Designing a minibinder against a family I36 peptidase inhibitor

The starting design is a 93-residue minibinder that lays a helix and a long loop against the strands and neighbouring loops of its target, a family I36 peptidase inhibitor from Actinoplanes campanulatus. All structures and outcomes here are computed predictions, not experimental measurements.

Target sequence: MAAVVGVSSPAFAIHQPDPFSCSWNRTFGSGDFLWLKILQTNPSAPWTPLCFVDAGSAWDLNVRSVVGLHTGNNAGIIGSDTVLWAFPKWHDDFTNYGTVRHLTIYS

Starting binder sequence: MKIILEVNGKKIEEGDVLKPPSARLEVGDREVEVEEEVLEDTDDVLILRYTDSNGRVVIVKIYKDEDDVSEEMLEDIARMLKFRVKRYLAKLQ

The predicted pose of the binder on its target:
Amino acid sequence: MAAVVGVSSPAFAIHQPDPFSCSWNRTFGSGDFLWLKILQTNPSAPWTPLCFVDAGSAWDLNVRSVVGLHTGNNAGIIGSDTVLWAFPKWHDDFTNYGTVRHLTIYS
Amino acid sequence: MKIILEVNGKKIEEGDVLKPPSARLEVGDREVEVEEEVLEDTDDVLILRYTDSNGRVVIVKIYKDEDDVSEEMLEDIARMLKFRVKRYLAKLQ
């Protein structure tokens, strides 16, 4: 059942593109997406990206097993159980963030 | 931007939100409600006091020593620190 209440932000809002768009942007894109690097148990693919795009704040995240961050053309703030950091654009790391709770991307 | 969380005059957490991540105090998922009081709000520092219903107090100090930190960024950092205080106090219950 489609509920109109589920769409709160009009012009743009931080959101998660679908996995195909995420993978496409990671391979061929211009760096518009930020992604969290999610640890996997498969040694052939030890992590997968979870992408975010557009400015805004996600305050109720529960993204577990985050082992890295790629910010692309996005600056903002990331908050996890162990990290509170104002990240710059074009940052890429393999840092254990644990469970990410908050993500803000600025315009 | 240097941040300090204090309980009974002792630092329980200290960090710089403009530097790459380092180890910080681990907190959980549960939150308690707190009352917020602004103790100091100058060009150089924002000091907040959070009190839970049991009278436990956490002091948050945010040192604004960077000219390029926007008011929007400061507000978001303070909001994230408030959630962190609420979760810290919940662990004490």

In the binder's loop, V17 and K19 make backbone hydrogen bonds to target A86 and W85, while P21 rests against a patch that includes target W85. On the binder's helix, M80 lies among target W59, I77, L84 and H102, and binder E72, M73 and D76 gather around target Y106. Each variant is compared with its parent, the best design so far, and only improvements are carried forward.

1. Would you expect G15A to destabilise the binder–target complex? Result: No, its predicted stability stays about the same. This position on the binder's second strand makes no lasting target contact as glycine or alanine, so the added methyl group probably has little to act on.

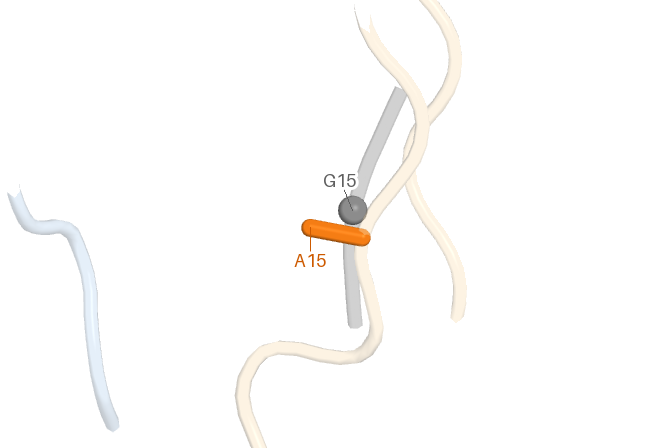
Binder mutation G15A, with the old residue gray and the new one orange; target residues, blue in close-ups, are too distant to appear here. Only one of the repeated predictions is pictured each time, with dashes for its possible hydrogen bonds; the text goes by what most predictions agree on, which may be fewer bonds.

2. If the binder carried R87L, would it bind more strongly? Result: No, binding is predicted to weaken. Binder R87, on the helix, sits near the similarly positive target R101, so removing its charge might seem helpful. The leucine variant cannot be placed reliably on the target, however, and the original contact does not explain the loss.

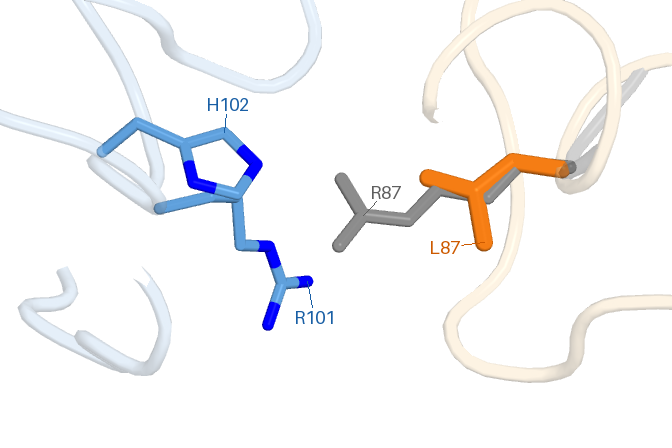
Binder mutation R87L, with target R101 and H102.

3. Does the L18M variant retain less affinity than the parent? Result: No, it is expected to retain about the same. In the binder's loop, leucine grazes target W85 and A86, whereas methionine settles against A86. Binder P20 gains contact with target W85, but binder P21 leaves target T95 and Y97, so the changes may cancel.

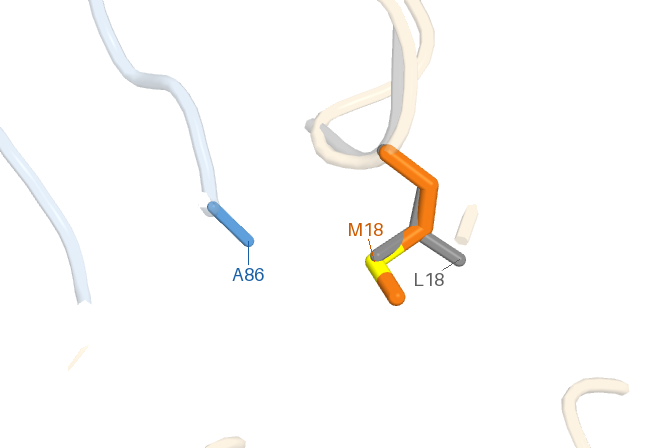
Binder mutation L18M beside target A86.

4. Is D29Y likely to destabilise the complex? Result: Yes, the complex is predicted to be less stable. Binder loop residue D29 lies near the negative target D81 but also forms a salt bridge with target R101. The variant's placement is uncertain, yet neutral tyrosine cannot keep that bridge, which may matter more than relieving the repulsion.

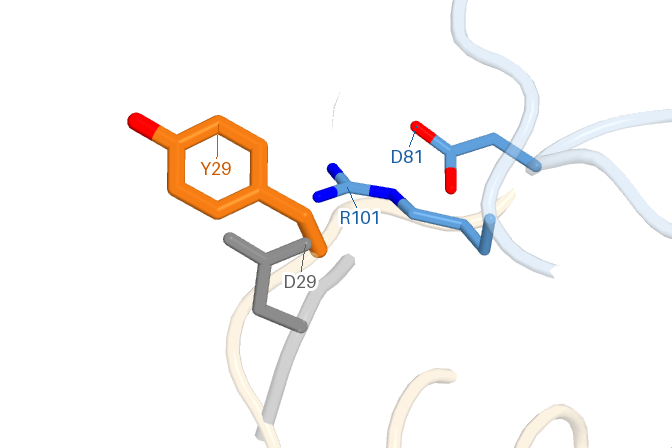
Binder mutation D29Y, with target D81 and R101.

5. Would M73N and R79K together strengthen binding? Result: No, predicted binding is far weaker. On the parent's helix, M73 leans on target Y106 and binder R79 on target W59, while the variant finds no dependable fit. Asparagine is shorter and more polar than methionine, and lysine lacks arginine's flat tip, so either could be a poorer partner for an aromatic ring.

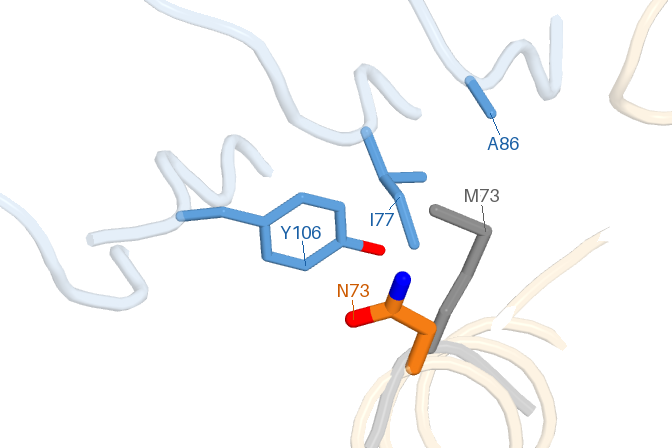
Binder mutation M73N, with target I77, A86 and Y106.

6. Does the F83S variant hold less affinity than the parent? Result: No, its computed affinity is about the same. Phenylalanine on the binder's helix contacts target W59 and H102, whereas little serine only brushes H102. Binder D76 gains contact with target W59, which may compensate, or the ring may simply contribute little in this parent.

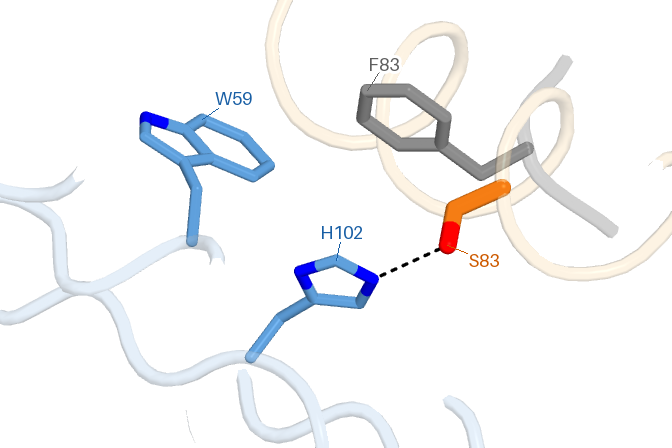
Binder mutation F83S beside target W59 and H102.

7. Would you expect D29W to make the complex less stable? Result: Yes, it is likely destabilised. Tryptophan removes the binder loop's charge pairing with target R101, and no clear binding arrangement emerges. Both aromatic replacements fare worse here, suggesting that the position benefits from its negative charge, has little room for a ring, or both.

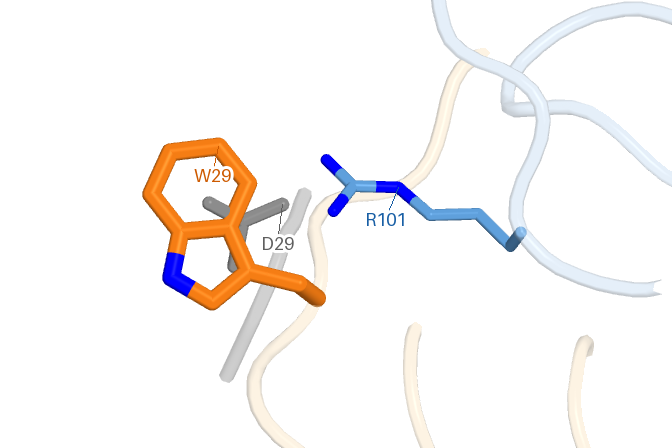
Binder mutation D29W beside target R101.

8. If the binder carried S22L and M73I, would it bind more tightly? Result: No, modelled binding weakens. In the parent, loop residue S22 skims target T82 and helix residue M73 meets target Y106; the variant's contacts are uncertain. Branched isoleucine may fit that ring less well than flexible methionine, but the loop mutation could equally be responsible.

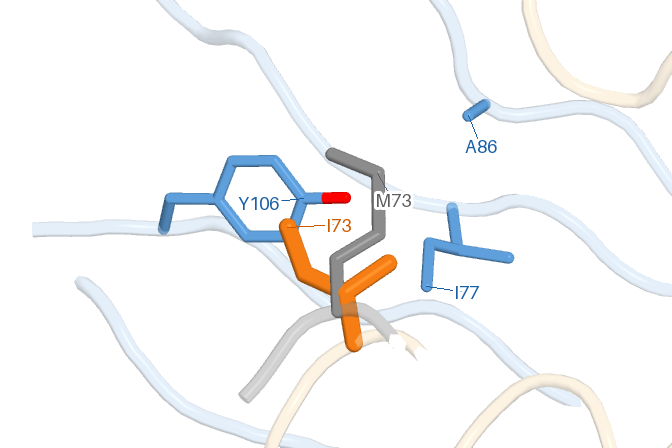
Binder mutation M73I, with target I77, A86 and Y106.

9. Does the V27R variant retain less affinity than the parent? Result: Yes, it is predicted to retain far less. Binder V27, in the loop, only lightly touches target D81. An arginine near that acid looks attractive, but the variant has no reliable position on the target, and the contacts leave the large loss unexplained.

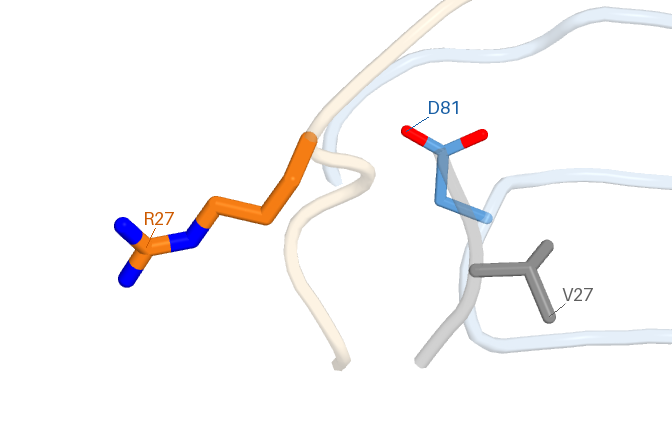
Binder mutation V27R near target D81.

10. Would you expect A23V with D76S to destabilise the complex? Result: No, the complex is likely stabilised, and this variant becomes the parent. On the binder's helix, aspartate touched and hydrogen-bonded to target Y106. Serine instead nestles against target I77 and H102 and hydrogen-bonds to target H102 and T104, while binder M80 and F83 gain contact with target R101. A small hydroxyl side chain may let the helix sit better on these strands. Valine also brings the binder's loop into light contact with target T82, which alanine lacked, so neither mutation can take sole credit.

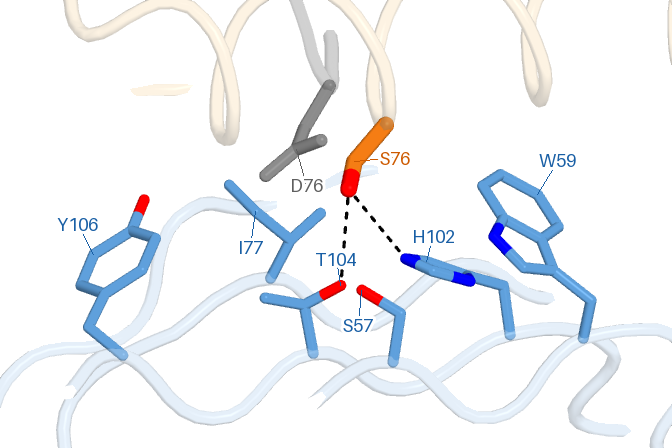
Binder mutation D76S, with target residues including I77, H102, T104 and Y106.

11. Would binding get stronger with R87H? Result: No, it is predicted to weaken. Histidine ends the binder helix's charge repulsion with target R101 but finds no steady partner. Binder S76 also loses contact with target I77, and binder I77 with target L84, although other contacts form. Since leucine also fared worse, arginine's length or charge may be worth the repulsion.

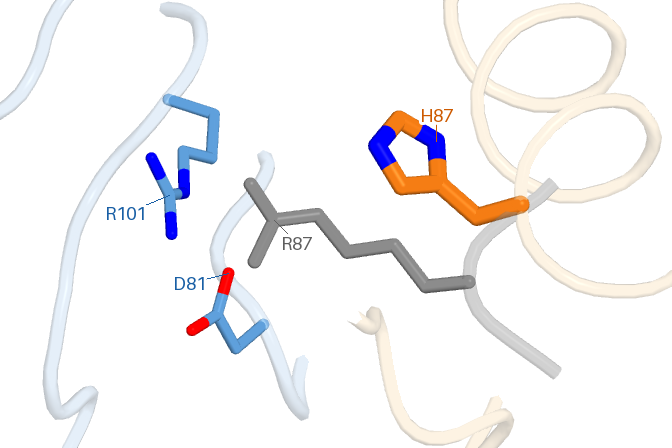
Binder mutation R87H, with target D81 and R101.

12. Does a variant with R79N and F83I keep less affinity than the parent? Result: Yes, its expected affinity is much lower. The parent's helix sets R79 against target W59 and binder F83 against target R101, and how the variant sits is unclear. Both replacements shorten the side chain's reach, which may cost those contacts, though their effects cannot be separated.

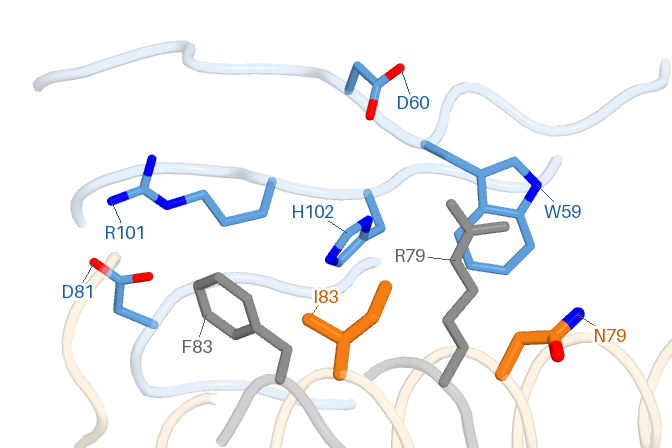
Binder mutations R79N and F83I, with target W59, D60, D81, R101 and H102.

13. Is R79Y likely to destabilise the complex? Result: No, predicted stability rises, and the mutation joins the parent. Arginine on the binder's helix rested on target W59. Tyrosine keeps that contact, adds target H102 and hydrogen-bonds with target D60, including its backbone. The ring probably suits these aromatic neighbours while the hydroxyl serves the polar edge of the site.

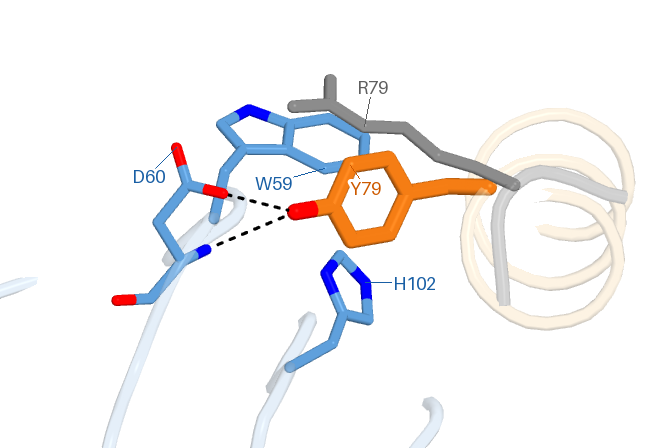
Binder mutation R79Y, with target W59, D60 and H102.

14. If the binder carried G15A and V17T, would its binding strengthen? Result: No, computed binding weakens greatly. Binder strand position 15 still has no lasting target contact. In the loop, binder V17 lay against target L84 and paired backbones with target A86, whereas threonine merely grazes target W85 and A86. Loosening this attachment may outweigh a new salt bridge between binder R87 and target D81.

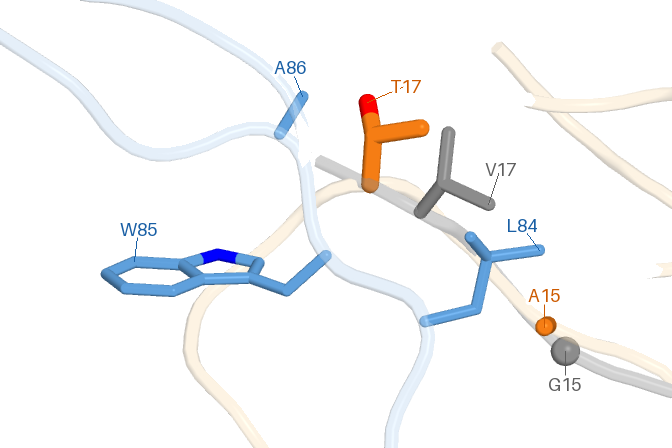
Binder mutations G15A and V17T, with target L84, W85 and A86.

15. Does V17T alone leave less affinity than the parent has? Result: Yes, predicted affinity is far lower, so this mutation could account for the previous loss. Here the binder's threonine keeps both the contact with target L84 and the backbone bond to target A86, so lost contacts are no explanation. Threonine swaps a valine methyl for a hydroxyl, which may be costly to bury against leucine.

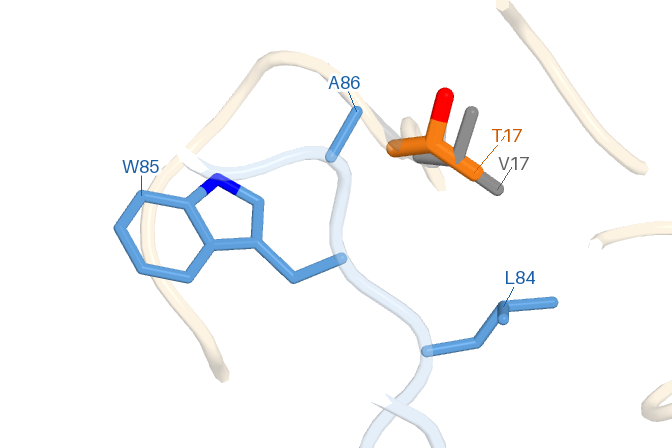
Binder mutation V17T, with target L84, W85 and A86.

16. Would you expect M80Y to destabilise the complex? Result: Yes, the modelled complex is less stable. Methionine on the binder's helix fits among target G79, L84, R101 and H102. Tyrosine keeps target G79 and L84 and hydrogen-bonds to the backbone of target S80, but gives up target R101 and H102. Binder Y79 loses target H102 too, suggesting that the rigid ring disturbs a fit that methionine allows.

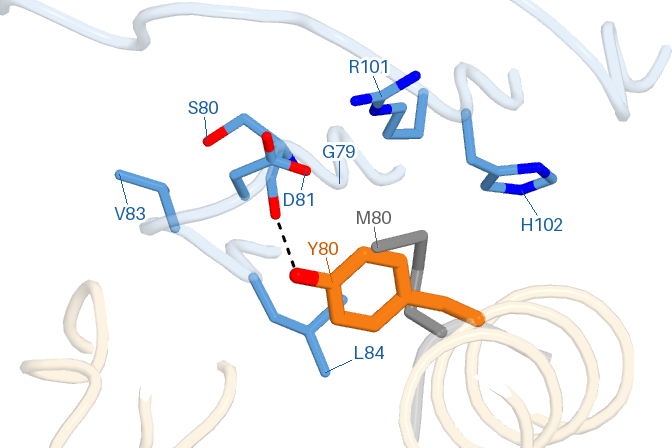
Binder mutation M80Y, with target residues including G79, S80, L84, R101 and H102.

17. Would the binder hold the target more strongly with L25K? Result: Yes, predicted binding is far stronger, and this variant becomes the parent. The loop side chain itself does little at the interface: leucine brushes target D81, and lysine brushes target T82. Elsewhere, binder R24 gains a backbone-to-backbone hydrogen bond with target T82, and binder R87 a salt bridge with target D81, although binder E26 also approaches that acid. Lysine's preference for water may help the loop settle along the target strand.

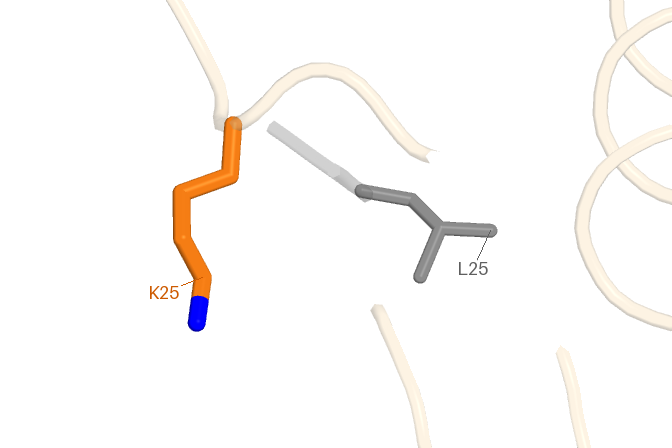
Binder mutation L25K, with no target residue near enough to be drawn.

18. Does the variant with P21D and F83V retain less affinity than the parent? Result: Yes, it is expected to retain far less. Binder P21 in the loop rested on target W85, and binder F83 in the helix on target R101; neither replacement keeps a steady contact. Binder K19 also loses its backbone hydrogen bond to target W85. Because F83S was tolerated in an earlier parent, losing the rigid, nonpolar proline is a plausible cause, but this variant does not isolate it.

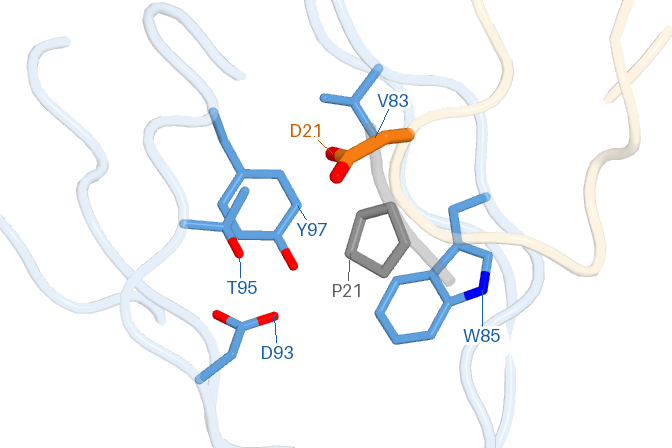
Binder mutation P21D, with target V83, W85, D93, T95 and Y97.

The best design overall carries A23V, L25K, D76S and R79Y, and is predicted to bind far better than the starting design.

Final binder sequence: MKIILEVNGKKIEEGDVLKPPSVRKEVGDREVEVEEEVLEDTDDVLILRYTDSNGRVVIVKIYKDEDDVSEEMLESIAYMLKFRVKRYLAKLQ

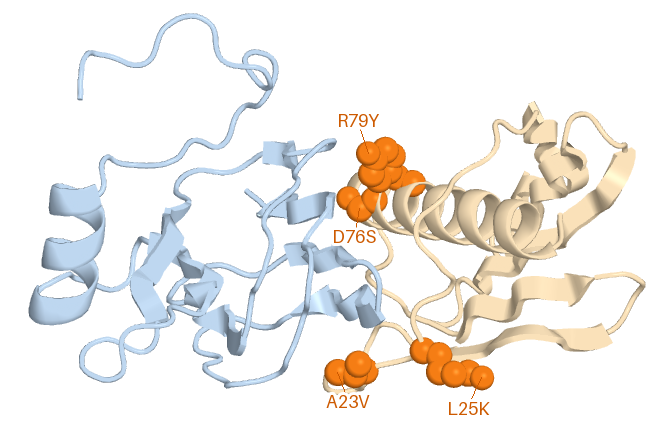
The final complex, with the target pale blue, the binder pale orange and the side chains that differ from the start shown as orange spheres.

For this target, the predictions favor a binder loop that follows the strand from target T82 to A86, attached by backbone hydrogen bonds at binder positions 17, 19 and 24. They favor nonpolar valine at binder position 17 against target L84, lysine over leucine at binder position 25, and probably proline at binder position 21 against target W85.

On the binder's helix, they favor tyrosine at 79 for target W59, D60 and H102, flexible methionine at 80 between target L84 and H102, and arginine at 87 within reach of target D81. Small, polar serine at binder position 76 appears to suit target H102 and T104, though it was tested only alongside A23V.

The predictions argue against giving the binder threonine at 17, arginine at 27, an aromatic ring at 29, tyrosine at 80, or leucine or histidine at 87. Replacing binder M73 also looks risky, on the evidence of paired mutations only.